# Nanobody swaps at the YoeB interface

The target is the bacterial putative mRNA interferase YoeB.

Target sequence: MMIETDKESEEYTFEYTKKYASDIVLHKKSGQKKLLDKIASFLEELSQHPITGTGQVEPLKGYSERNVYSRRIDKKHRLIYEVFEDKKRVALLSAYGHYDE

Starting nanobody, numbered sequentially along the chain: QVQLVESGGGSVQAGGSLRLSCAASGQLLNLGSVGWFRQAPGKEREGVAALTVINGRTYYADSVKGRFTVSLDNAKNTVYLQMNSLKPEDTALYYCAAGKSIRPYRIRPSDYDYWGQGTQVTVSA

Structure prediction before any mutation:
Amino acid sequence: MMIETDKESEEYTFEYTKKYASDIVLHKKSGQKKLLDKIASFLEELSQHPITGTGQVEPLKGYSERNVYSRRIDKKHRLIYEVFEDKKRVALLSAYGHYDE
Amino acid sequence: QVQLVESGGGSVQAGGSLRLSCAASGQLLNLGSVGWFRQAPGKEREGVAALTVINGRTYYADSVKGRFTVSLDNAKNTVYLQMNSLKPEDTALYYCAAGKSIRPYRIRPSDYDYWGQGTQVTVSA
Repeated sequence: MMIETDKESEEYTFEYTKKYASDIVLHKKSGQKKLLDKIASFLEELSQHPITGTGQVEPLKGYSERNVYSRRIDKKHRLIYEVFEDKKRVALLSAYGHYDE
Repeated sequence: QVQLVESGGGSVQAGGSLRLSCAASGQLLNLGSVGWFRQAPGKEREGVAALTVINGRTYYADSVKGRFTVSLDNAKNTVYLQMNSLKPEDTALYYCAAGKSIRPYRIRPSDYDYWGQGTQVTVSA
């Protein structure tokens, strides 16, 4: 079977950028437990299907050939990430603020 | 590049307690999960306990639930395993591990990228 791919194990791995990590620190220091749980649920979805799911997934323009997306955490905050399909990898770019800041 | 160093292993009588520590050289906040594995002679390495870094959610193998507690101290960048009500079958080399995956509920070695050298726990009857 040449294309007997099996769909049960196409998990994406994460790259945790310094910006993303510092954003998580800010949320932890402000006691944002529900927000952290929301981000955790997004990451579980990203590990399996990075461009579909909850949080109003939107591709971001202005990143040229890069596959960068956002998911809405709440009114103020977005999760911004980049998908590398060839490597089955998702880079977590930021988790604090949105477009304008 | 994360280096993990375990400590706190030793010998104890059944029913006793031990606390394992795992100091990390790199920031664990830059990872998805941390956990503990163990390997008895002649057996495969098995998952014991794990924790999702972002929200602190914990997961345990059925054989240790209610007896072991995994925790993370972000300020000290250290993972702990509190082991209570120890049994002879808990005797093993215990490894600290950390990984980029956030799916620690399976507690599988393939989901972990960084490993310590291990610390021996021996529980006598």

Every structure and binding outcome here comes from computation rather than experiment.

## CDR2 and the target's helices

Q: Assume T52L is introduced into the starting nanobody. Is binding predicted to drop?

A: No, it is predicted to rise. T52 has no steady target contact, whereas L52 brushes target A40. A nonpolar side chain may better suit that alanine's methyl group. This candidate becomes the current lead.

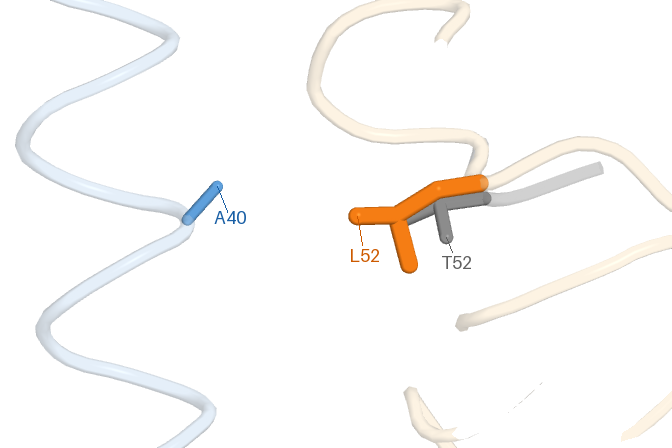
T52L beside target A40, with the old side chain gray, the new one orange and the target blue. Only one of the repeated predictions is pictured each time, with dashes for its possible hydrogen bonds; some don't hold up in repeat predictions, and the text doesn't count them.

Q: Is complex formation favoured or disfavoured by I54D?

A: Strongly disfavoured, by prediction. I54 rests against target I24, I39 and A40, while the aspartate version finds no reliable placement. Burying a charge in this nonpolar patch is probably costly.

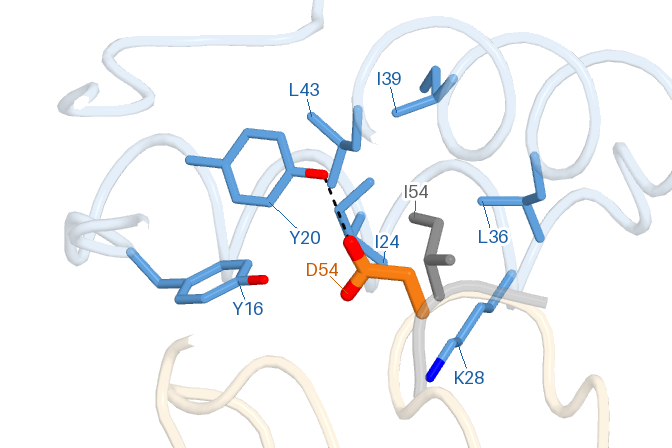
I54D with target residues including I24, L36 and I39.

## CDR1 and its neighbouring loops

Q: True or false: G32F with I54V would cost the nanobody some binding.

A: True, predicted binding falls. In CDR1, G32 only grazes target Y16; F32 packs against target F14, Y16 and L43 and forms a backbone hydrogen bond to Y16. V54 keeps isoleucine's partners. These contacts do not explain the loss.

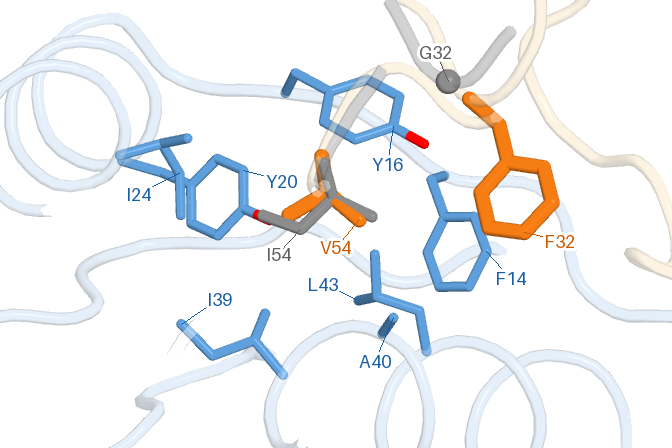
G32F and I54V with target F14, Y16, I24, I39, A40 and L43.

Q: Would G32Q with I54V disrupt binding?

A: Yes, modelled binding suffers. Binder Q32 and N30 now lean on target Y16, but V54 loses target I39 while keeping I24 and A40. Thinner packing there may matter, though neither swap is isolated.

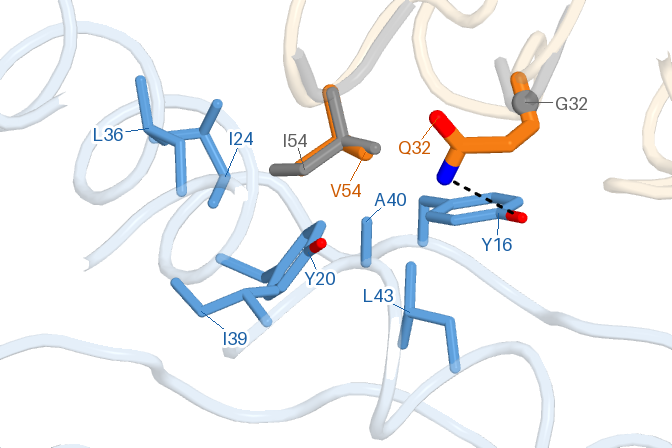
G32Q and I54V with target Y16, I24, I39 and A40.

Q: Could I54Y with K100S weaken the interaction?

A: Yes, a large weakening is predicted. The current lead has I54 on the nonpolar patch and a backbone hydrogen bond from CDR3's K100 to target Y16; this candidate has no dependable pose. Serine could in principle keep a backbone bond, so tyrosine's bulk is a plausible but unproven cause.

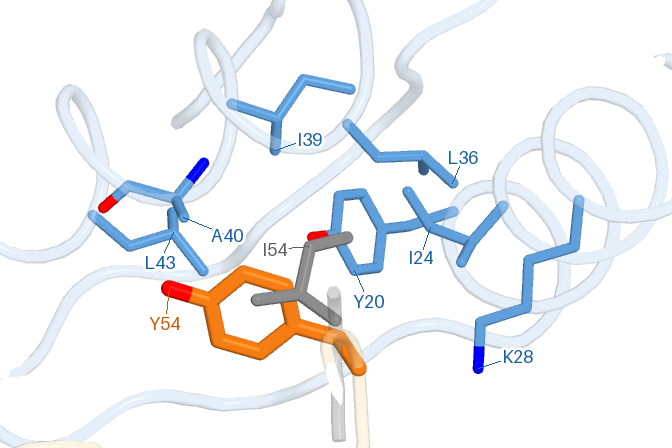
I54Y with target I24, I39 and A40.

Q: Assume G32S and D111R are introduced. Is binding predicted to drop?

A: Yes, it is predicted to drop. S32 gains a hydrogen bond to target Y16, R111 forms a salt bridge to target E11 where D111 had no steady contact, and binder I54 adds target L36. However, binder K100 loses its bond to Y16 and R103 its bridge to E11. The new polar contacts may merely displace existing ones.

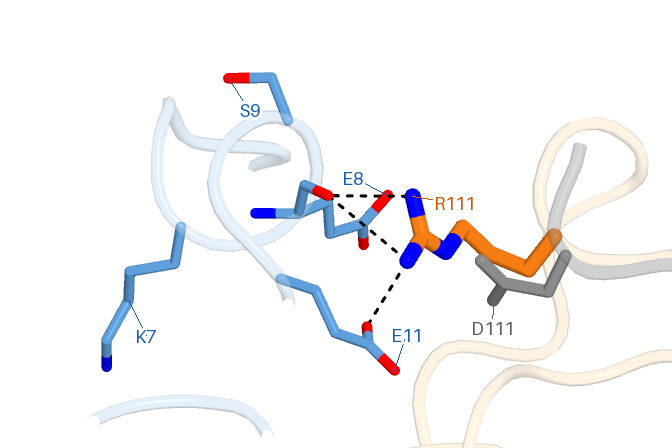
D111R with target K7, E8, S9 and E11.

Q: Do L29W and G32I favour or disfavour complex formation?

A: They are predicted to disfavour it heavily. Light CDR1 contacts give way to W29 packing against target A21 and I32 against target F14. Meanwhile binder I54 loses target I24, N55 loses target L36, and K100 loses its bond to target Y16. Added bulk may pry the other loops away.

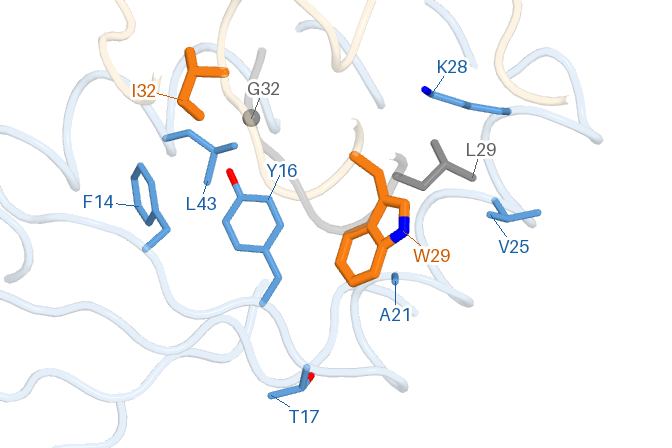
L29W and G32I with target F14, Y16, A21 and V25.

## The nonpolar patches and their charged edge

Q: True or false: I54L with N55H would cost some binding.

A: True, binding is expected to fall. The nanobody adopts a different pose. L54 keeps target I24 but trades I39 and A40 for Y16, Y20, A21 and a backbone bond to K28. N55 packed against target L36 and hydrogen-bonded to D37; H55 instead bonds to target Y20 and packs against Y20, I24 and L43. The original CDR2 arrangement apparently fits better.

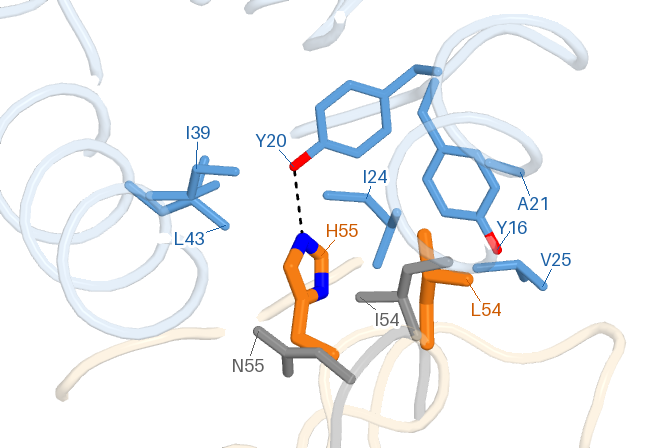
I54L and N55H, with the old binder laid onto the new pose, beside target Y16, Y20, I24 and L43.

Q: Would L52T with I102V disrupt binding?

A: Yes, computed binding declines. Restoring T52 removes the light touch on target A40, while CDR3's V102 keeps isoleucine's contacts with target F14, L43 and E44. Undoing the earlier gain could suffice to explain this, so valine's own effect is unclear.

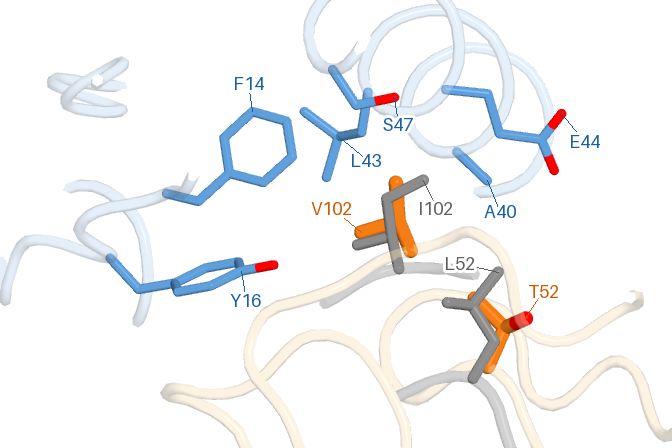
L52T and I102V with target F14, A40, L43 and E44.

Q: Could G32R with D111N weaken the interaction?

A: Yes, it is expected to weaken greatly. R32 only skims target Y16 and L43, binder position 111 still lacks a steady contact, and I54 adds target L36. The contacts leave the loss unexplained, though a charge beside nonpolar residues may be unwelcome.

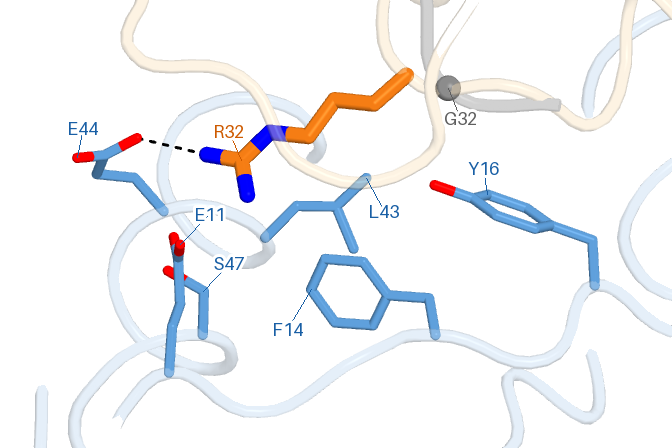
G32R with target F14, Y16 and L43.

Q: Assume I54E and R103H are introduced. Is binding predicted to drop?

A: Yes, a steep drop is predicted. No credible pose emerges to replace I54's nonpolar packing or R103's contacts with target E11 and Q48. Glutamate probably repeats aspartate's problem at position 54, and mostly neutral histidine is a poor substitute in a salt bridge.

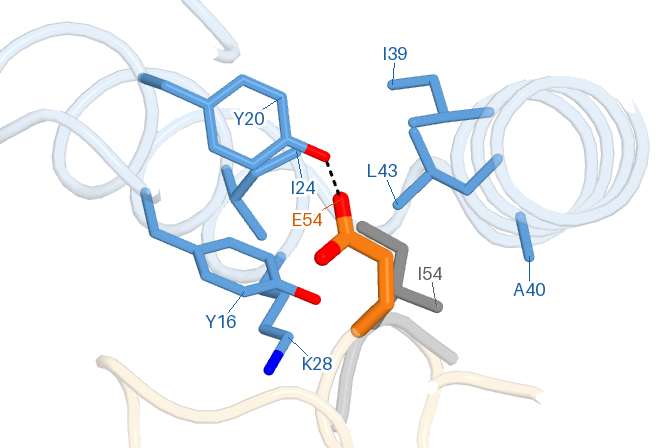
I54E with target I24, I39 and A40.

Q: Is complex formation favoured or disfavoured by G32K with I54L?

A: Strongly disfavoured in the modelling. With G32 and I54 the nanobody sits by target Y16 and on the I24 patch; with these swaps it cannot be placed with confidence. Lysine may be too long and charged for position 32, as arginine may be, but leucine could contribute.

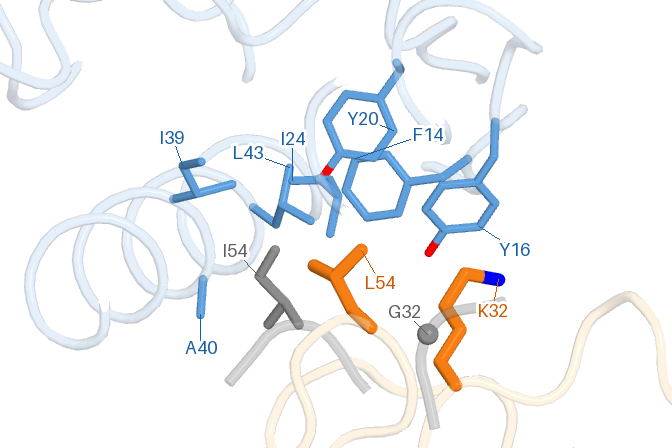
G32K and I54L with target Y16, I24, I39 and A40.

Q: True or false: N30P with I54L would cost some binding.

A: True, a loss is predicted. N30 grazes target Y16, T17 and A21, and P30 only Y16. L54 retains target I24, I39 and A40. Such similar contacts explain little; proline may constrain CDR1, or leucine's branching may fit less snugly.

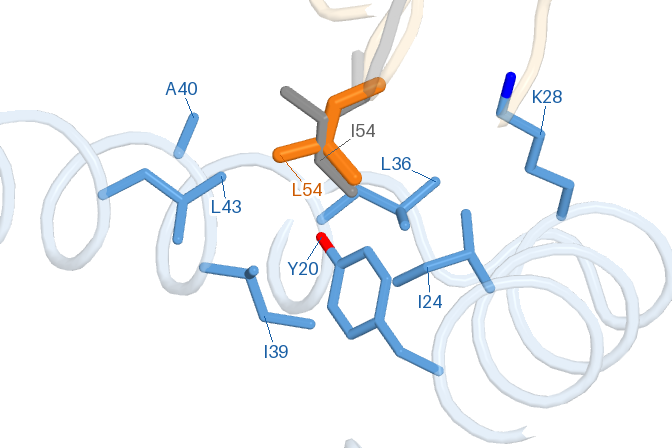
I54L with target I24, I39 and A40.

## CDR3 and the target's strand

Q: Would I102P with Y112F disrupt binding?

A: No, predicted binding improves. P102 keeps target F14 and L43 but releases target E44, against which binder R103 now packs. Neither Y112 nor F112 steadily touches the target. Proline may stiffen CDR3 in a useful shape, though credit belongs to the pair. Both swaps join the current lead.

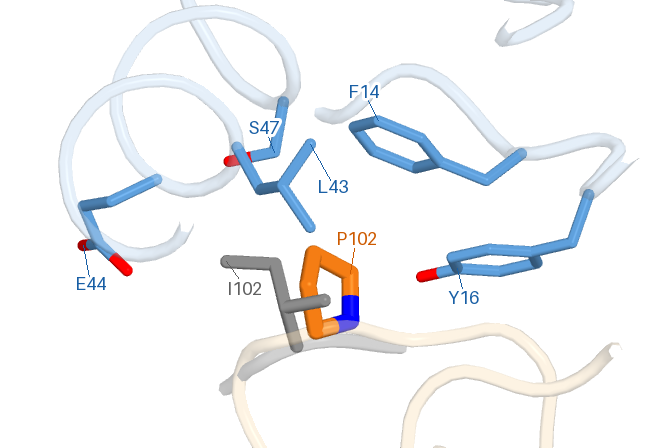
I102P with target F14, L43 and E44.

Q: Could G32L with S101L weaken the interaction?

A: Yes, the predicted weakening is large. Both positions lose their faint touch on target Y16, and L101 just reaches target E11, Y12 and T13. The pose shifts: binder L31 engages target Y16 and Y20, but I54 stops packing against target A40 and R103 against target E11. The new contacts seemingly fail to repay that displacement.

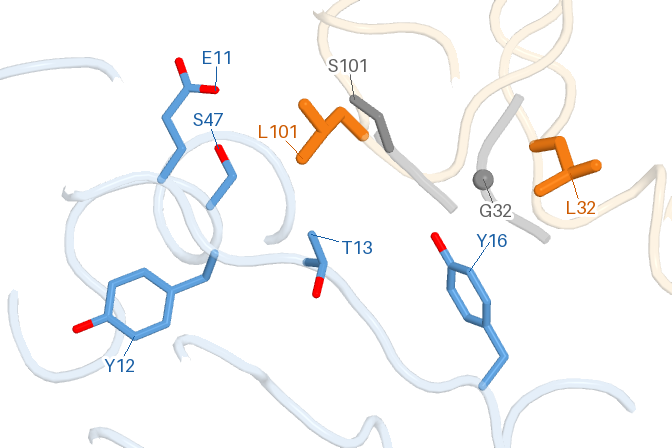
G32L and S101L with target E11, Y12, T13 and Y16.

## CDR1 around target Y16

Q: Assume L29H and G32L are introduced. Is binding predicted to drop?

A: Yes, it is predicted to drop sharply. H29 loses leucine's light contacts with target A21, V25 and K28, while L32 packs against target Y16 and L43. In a shifted pose, binder N30 gains target Y16 and P102 gains target S47, but R103 stops packing against target E11. Bulk at position 32 may again unsettle the loops.

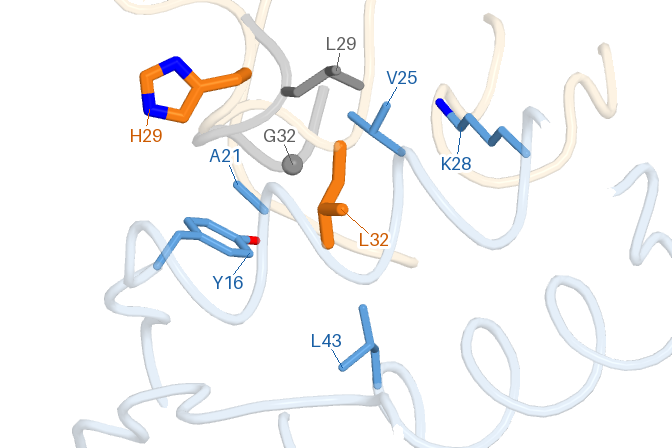
L29H and G32L with target Y16, A21, V25, K28 and L43.

Q: Is complex formation favoured or disfavoured by N30L with I54V?

A: Favoured, by prediction. L30 packs against target Y16, T17 and K18, which N30 only brushed. V54 keeps target I24, I39 and A40, loses L36 and adds a backbone hydrogen bond to K28. Leucine plausibly suits the tyrosine ring, while valine preserves isoleucine's branched, nonpolar character. Valine also appeared in losing candidates, and neither swap is tested alone. Both are kept.

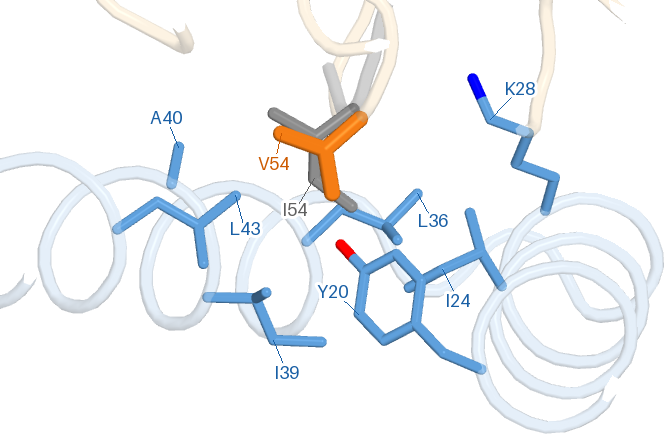
I54V with target I24, K28, I39 and A40.

## The whole interface

The best design carries N30L, T52L, I54V, I102P and Y112F, and its predicted binding is far better than the starting nanobody's.

Final sequence: QVQLVESGGGSVQAGGSLRLSCAASGQLLLLGSVGWFRQAPGKEREGVAALLVVNGRTYYADSVKGRFTVSLDNAKNTVYLQMNSLKPEDTALYYCAAGKSPRPYRIRPSDFDYWGQGTQVTVSA

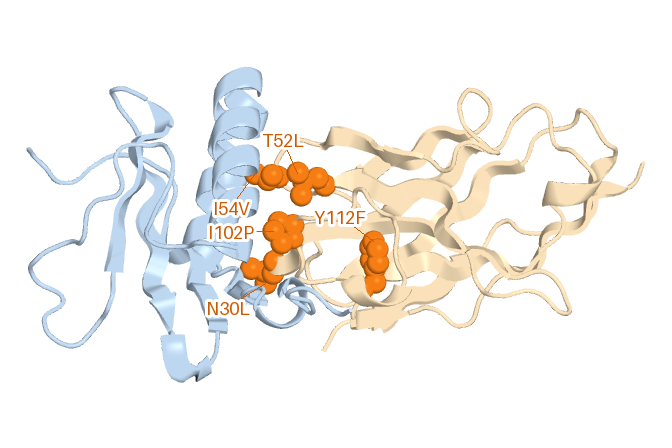
The final complex, with the target pale blue, the binder pale orange and side chains that differ from the start as orange spheres.

In CDR2, the predictions favour valine or isoleucine at position 54, against target I24, I39 and A40, with leucine at 52. Binder V53 and V54 make backbone hydrogen bonds to target K28, while N55 packs against target L36 and bonds to D37.

In CDR3, they favour a compact nonpolar residue at 102, here proline alongside F112, against target F14 and L43. Binder K100 supplies a backbone bond to target Y16, and R103 supplies positive charge for target E11 and E44. In CDR1, leucines suit position 29, against target V25, and position 30, against target Y16, T17 and K18.

The predictions argue against acidic residues at binder position 54 and, less directly, tyrosine or leucine there. They also favour keeping G32: every candidate replacing it fares worse, although each carries a second swap. Avoid adding contacts at the expense of the existing nonpolar packing, backbone bonds and salt bridges.